# Mutating a helical minibinder against a bacterial DNA repair methyltransferase

The target is a bacterial methylated-DNA--protein-cysteine methyltransferase, which repairs DNA by moving an alkyl group from a damaged base onto its own cysteine. The site brings together a strand and loop near the N terminus, part of a central helix, and a helix near the C terminus.

Target sequence: MTLFYKEMESPVGKLKLVASEKALVAVLWEQERPDRVRLDTPKLDQHHPILLKAERQLREYFAGERTQFELPLEPRGNEFQKKVWRALREIPFGKTRSYLDLAKAIGSPKASRAVGAANGKNPLSIVIPCHRVVGTDGALTGFAILLALEARAGGPVKG

Starting binder sequence: SKEMAVAMLFGKWKALRDRVSELFYMLHMSSDGKERKELKREIMRLIMEILDTYIEIERIRRQ

Modelled complex:
Amino acid sequence: MTLFYKEMESPVGKLKLVASEKALVAVLWEQERPDRVRLDTPKLDQHHPILLKAERQLREYFAGERTQFELPLEPRGNEFQKKVWRALREIPFGKTRSYLDLAKAIGSPKASRAVGAANGKNPLSIVIPCHRVVGTDGALTGFAILLALEARAGGPVKG
Amino acid sequence: SKEMAVAMLFGKWKALRDRVSELFYMLHMSSDGKERKELKREIMRLIMEILDTYIEIERIRRQ
């Protein structure tokens, strides 16, 4: 499968956006753990229509103007991972859930550890909102920035 | 110039991000409740400054 990419600047650093011909496949952090998301090497395409759409929506999200994404998504994973990722998409902007909440939502209330593992393998950072799950330590500066952005955009505090 | 202003703001943004990462490490190592509370407050303050800096960069680029 041929994959295409472009990069964009963001408050959480440079993001790498990856798409197939028809869907967004990954949104990757500037510094990724080896093998967290396994993909064929993508080709640079600054004009790919899905990548341009994703970039625009992410820019709107970072500006506090967008709370939901309207993009064709094709995250690759097993059926349990996809179930977890679908449940993640149900967490509203500015809200958080625990791993236990997600385990209950997918009908597997005893699977909290497996849910955490699936959350960590999310290939579509931000767009599938793994940062909205509490119980991850503050070890990820990016998640903290995203949560603060969402709190400020959803809250009345004015600077 | 516009390019110089953006470059200075990127430098500030990078320094802020690095400082927040350092404070998260200190928070991870801390077991003192007072210290932890102060670290959390400072982290949030710096994160808000990161967001403001990014917004200013984007404002200048859109001119």

The binder has 63 residues and presents two helices to the target. Every structure and outcome here is computed, with nothing measured at the bench. Each candidate is built on, and compared with, the best design so far, called the incumbent.

## 1. Positions 17 and 51

Relative to the incumbent, R to N at position 17 with L to F at position 51 makes the predicted interaction much weaker. The candidate has no reliable bound model.

In the incumbent, binder R17 forms a salt bridge with target E30, and binder L51 nestles among target P11, A148, L149 and R152. Asparagine gives up the charge and phenylalanine may crowd the pocket, so either could be responsible.

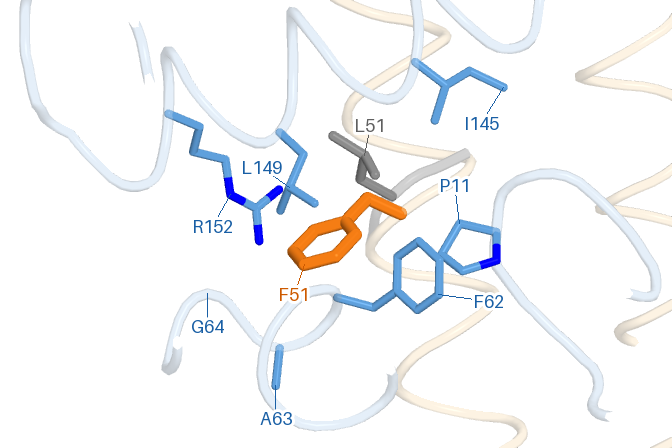
L to F at binder position 51 near target P11, F62, I145, L149 and R152, with the old side chain gray, the new one orange and target residues blue. Only one of the repeated predictions is pictured each time, with dashes for its possible hydrogen bonds; a bond that most other predictions lack is treated as absent in the text.

## 2. Positions 51 and 54

With L to Q at position 51 and Y to N at position 54, predicted affinity falls far below the incumbent's.

Binder Y54 lies against target S10, P11 and F62, next to the patch that L51 covers. Both mutations put polar amides on a largely nonpolar surface, which may explain why no convincing complex forms.

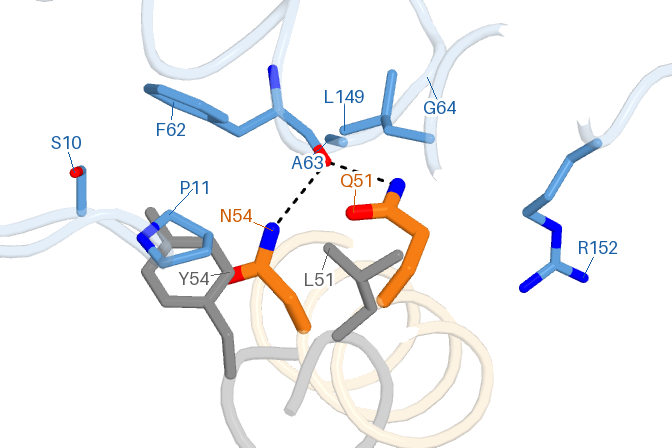
L to Q at position 51 and Y to N at position 54, with target S10, P11, F62, L149 and R152.

## 3. Positions 13 and 54

It would seem that W to Y at position 13 with Y to Q at position 54 leaves predicted affinity much lower.

Binder W13 rests on target P11 and G13 and hydrogen bonds to the P11 backbone. Both mutations thus disturb residues around the same proline, but the new placement is too uncertain to say which matters.

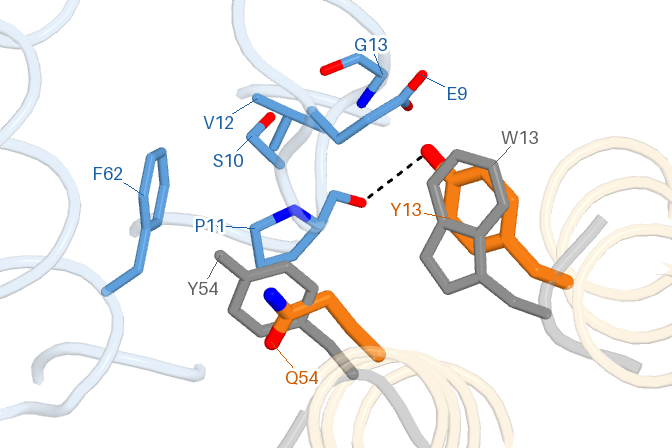
W to Y at position 13 and Y to Q at position 54, with target E9 through G13 and F62.

## 4. Position 38

With E to R at position 38, the modelled association seems to hold.

Neither side chain keeps a steady contact with the target, which probably explains why a charge reversal is tolerated. Binder R17 picks up packing on target V12 without evident benefit, and the incumbent stays.

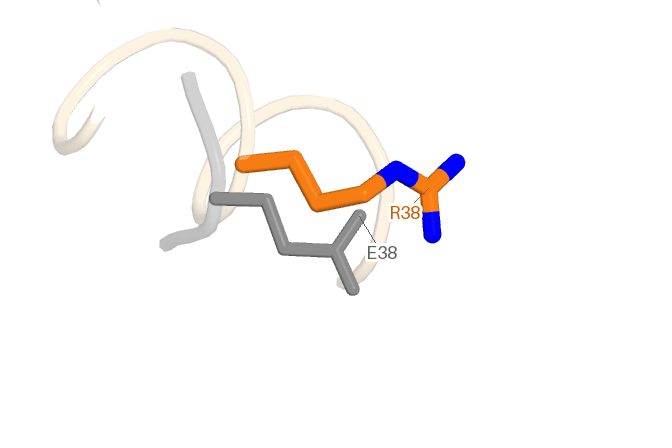
E to R at position 38, with no target residue close enough to draw.

## 5. Position 32

Relative to the incumbent, D to S at position 32 makes the predicted interaction neither stronger nor weaker.

This residue sits in the binder's loop, where neither aspartate nor serine engages the target consistently. Binder R17 again meets target V12, and the mutation is not kept.

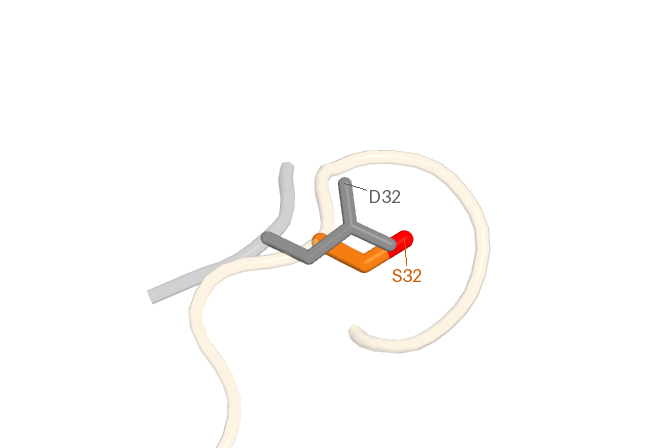
D to S at position 32, with no target residue near enough to show.

## 6. Position 54

Predicted affinity is greatly diminished by Y to Q at position 54.

This isolates one mutation of candidate 3 and shows that it alone is enough to lose a credible pose. Glutamine presumably cannot replace the broad ring that lies against target P11 and F62.

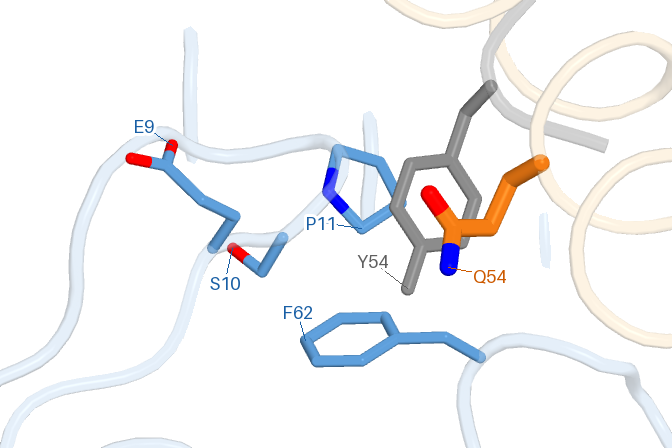
Y to Q at position 54, with target E9, S10, P11 and F62.

## 7. Positions 54 and 55

Y to L at position 54 with I to Q at position 55 appears to leave computed affinity far lower.

Binder I55 only grazes target R152, so suspicion falls on the loss of the ring at 54. With both changed and no dependable model of the complex, that remains an inference.

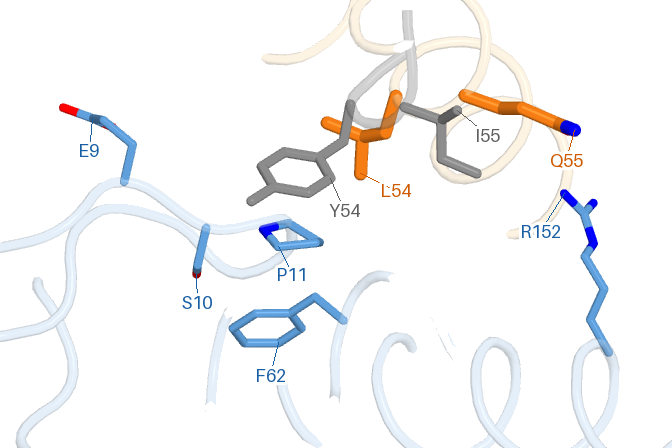
Y to L at position 54 and I to Q at position 55, with target S10, P11, F62 and R152.

## 8. Positions 24 and 61

With F to E at position 24 and R to L at position 61, the modelled association seems to deteriorate.

Binder F24 covers target T141 and A144, whereas glutamate merely brushes L140 and T141. The hydrogen bond from binder S21 to target T141 also goes. Leucine gives up only the faint contact of binder R61 with target E9, so position 24 is the likelier cause.

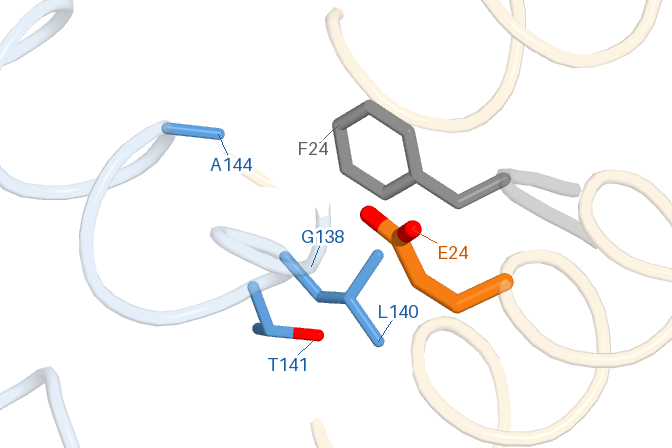
F to E at position 24, with target G138, L140, T141 and A144.

## 9. Position 47

Against the incumbent, I to N at position 47 makes the predicted interaction weaker.

Like isoleucine, asparagine sits on target A144 and I145, and it adds a hydrogen bond to the A144 backbone. Some packing is gained elsewhere, but binder F10 leaves target E9 and binder S21 loses its bond to target T141. The new hydrogen bond probably does not repay the cost of burying an amide.

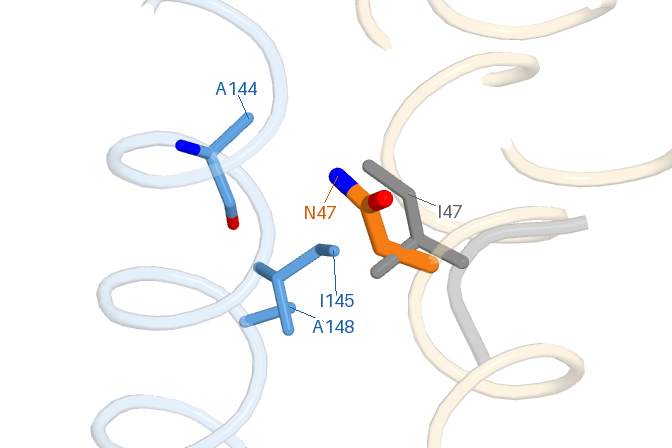
I to N at position 47, with target A144, I145 and A148.

## 10. Position 54

For Y to L at position 54, predicted affinity is sharply reduced from the incumbent's.

The bound pose becomes unreliable even with binder I55 intact. Leucine is hydrophobic, so the surface at target S10, P11 and F62 seems to need something more, probably the size and flat face of a ring.

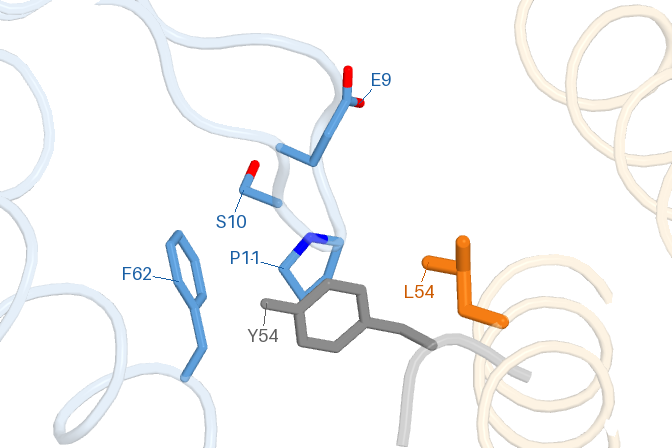
Y to L at position 54, with target E9, S10, P11 and F62.

## 11. Positions 50 and 52

It would seem that I to R at position 50 with D to E at position 52 leaves predicted affinity much lower.

Binder I50 leans on target I145, and binder D52 pairs with target R152. No trustworthy complex emerges. Glutamate keeps the charge, so a long cation in a hydrophobic contact is the more plausible problem, though neither mutation is tried alone.

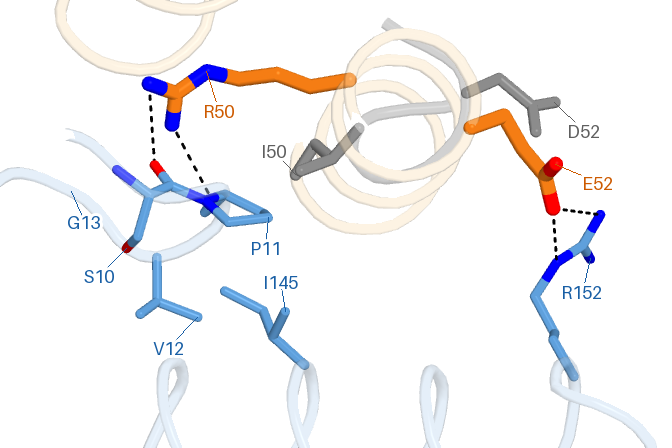
I to R at position 50 and D to E at position 52, with target P11, V12, I145 and R152.

## 12. Positions 17 and 54

With R to K at position 17 and Y to T at position 54, the modelled association deteriorates severely.

Lysine keeps the charge that pairs with target E30, while threonine is far too small to cover what tyrosine does. The lack of a settled pose fits the earlier ring removals, although lysine may contribute.

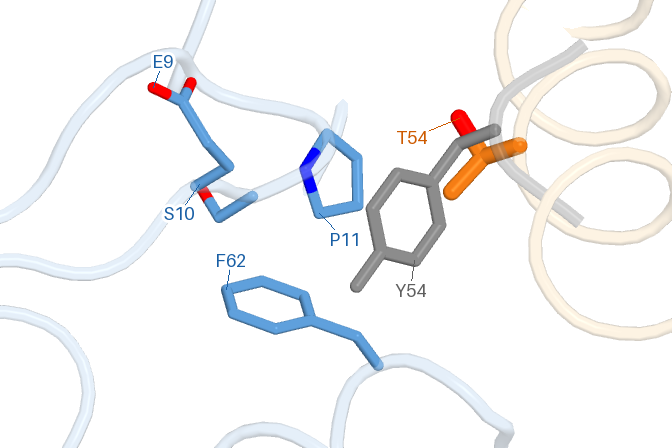
Y to T at position 54, with target E9, S10, P11 and F62.

## 13. Position 51

Relative to the incumbent, L to M at position 51 makes the predicted interaction far weaker.

Even this conservative change leaves the binder without a clear placement. The pocket at target P11, A148, L149 and R152 may depend on leucine's compact, branched shape, which the longer, more flexible methionine lacks.

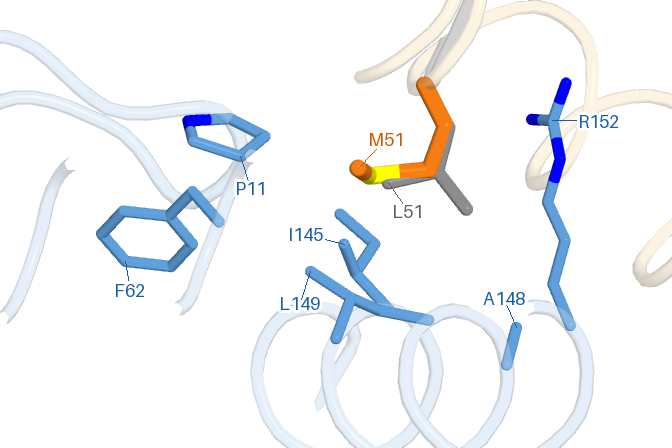
L to M at position 51, with target P11, F62, I145, A148, L149 and R152.

## 14. Positions 21 and 54

With S to K at position 21 and Y to F at position 54, predicted affinity improves, and this candidate becomes the incumbent.

Lysine trades serine's hydrogen bond to target T141 for packing against it. Phenylalanine stays on target S10 and P11 and contacts E9 in place of F62. Keeping the ring while shedding its hydroxyl may ease burial, but the credit cannot be divided between the mutations.

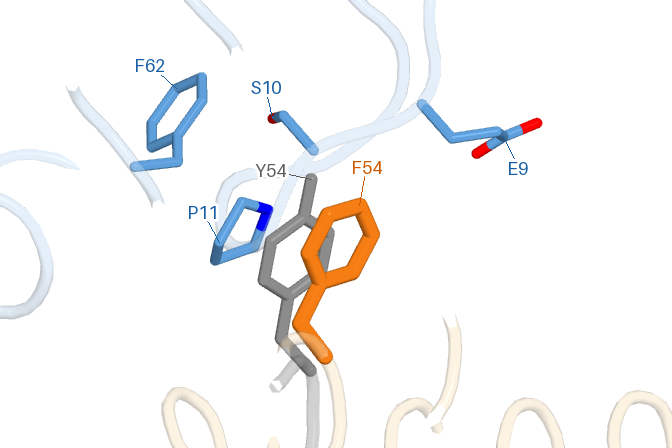
Y to F at position 54, with target E9, S10, P11 and F62.

## 15. Position 20

V to T at position 20 appears to leave predicted affinity where it was.

Valine here makes only glancing contact with target T141, as does the similarly shaped threonine. So light a contact seems indifferent to a hydroxyl, and valine stays.

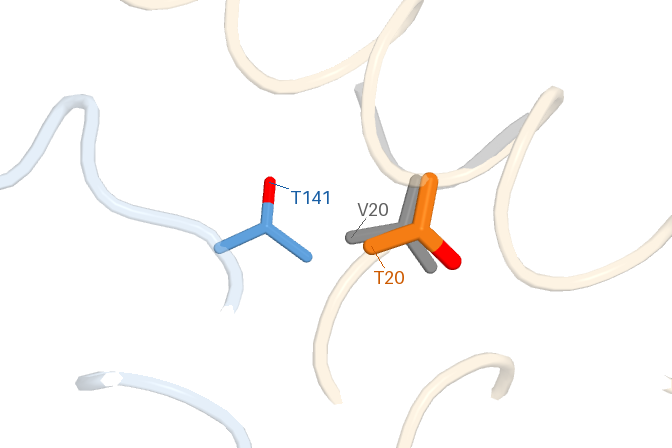
V to T at position 20, with target T141.

## 16. Position 47

With I to K at position 47, the modelled association seems to deteriorate drastically.

Isoleucine's packing on target A144 and I145 gives way to an uncertain pose. The results for asparagine and lysine suggest that this patch tolerates polarity poorly, and a long charged side chain even less.

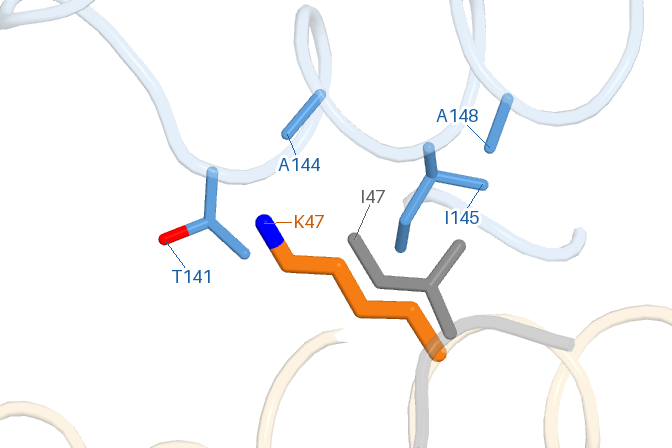
I to K at position 47, with target T141, A144, I145 and A148.

## 17. Positions 10 and 54

Compared with the incumbent, F to L at position 10 with F to Y at position 54 makes the predicted interaction weaker.

Leucine still contacts target E9, and tyrosine resumes its old contacts, including target F62. Binder W13 shifts toward target E9 and S10, losing G13 and its backbone hydrogen bond, while binder I50 leaves target I145. This fits a preference for phenylalanine at 54, but position 10 could also be responsible.

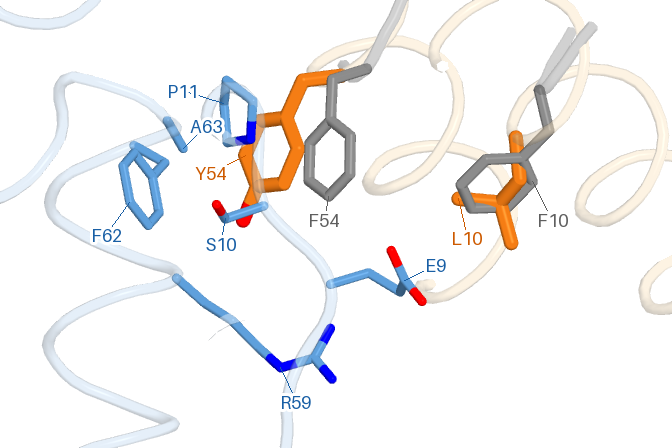
F to Y at position 54 and F to L at position 10, with target E9, S10, P11, R59 and F62.

## 18. Position 21

For K to D at position 21, predicted affinity improves over the incumbent's, and the mutation is carried forward.

Where lysine only packs against target T141, aspartate hydrogen bonds to it. Binder R17 also gains contact with T141 and a hydrogen bond to the target V12 backbone. A short acceptor seems to suit this threonine, and its charge may help position R17, one turn away.

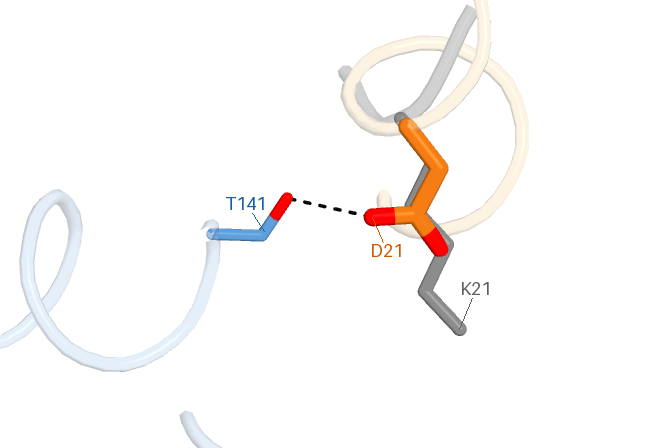
K to D at position 21, with target T141.

## 19. Positions 13 and 32

It would seem that W to I at position 13 with D to S at position 32 leaves predicted affinity far higher, and both are kept.

Tryptophan spans target P11, V12 and G13 with a backbone hydrogen bond, while isoleucine touches only P11. Binder F10 gains target S10, and binder R17 exchanges the contacts it just acquired for packing on target V12 and I145. Binder L51 loses target P11.

Position 32 still has no steady contact, and its mutation was neutral in an earlier background, which points to position 13. A smaller side chain may let the helices seat better, though the contacts alone do not explain so large a gain.

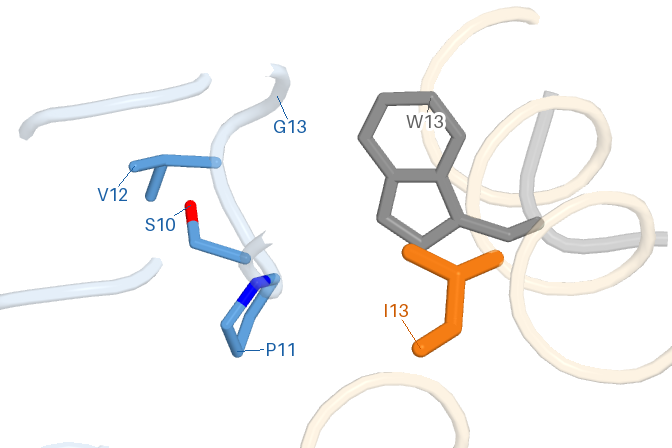
W to I at position 13, with target S10, P11, V12 and G13.

## The final design and what the target wants

Candidate 19 is the best overall, with a confidently modelled interface and predicted binding far stronger than the start's. It carries W to I at position 13, S to D at position 21, D to S at position 32 and Y to F at position 54.

Final binder sequence: SKEMAVAMLFGKIKALRDRVDELFYMLHMSSSGKERKELKREIMRLIMEILDTFIEIERIRRQ

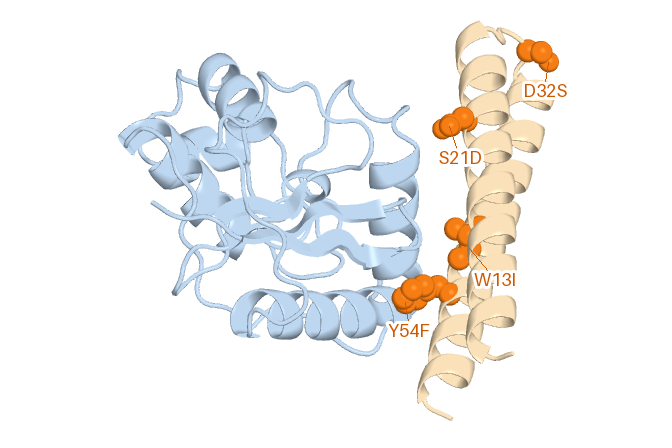
The whole final complex, with the target pale blue, the binder pale orange and side chains that differ from the start as orange spheres.

The predictions favor a hydrophobic core on the binder's second helix. Position 54 wants an aromatic ring, probably phenylalanine, which ends up against target P11, R59, F62 and A63. Position 51 wants leucine against target L149 and R152, and position 47 wants a nonpolar residue such as isoleucine on target A144 and I145. Binder I50 appears to belong to the same core.

On the first helix, the predictions favor aspartate at 21 to hydrogen bond with target T141. Less directly, they favor a compact hydrophobe at 13 against target P11 and phenylalanine at 24 over target A139, T141 and A144. Salt bridges from binder D52, E58 and R62 to target R152, R59 and E65, respectively, border the core, though none is tested alone. Binder positions 20, 32 and 38 tolerate the mutations tried.

The changes the predictions disfavor most clearly are removing the ring at 54, replacing leucine at 51 even with methionine, and putting polar or charged side chains at 47.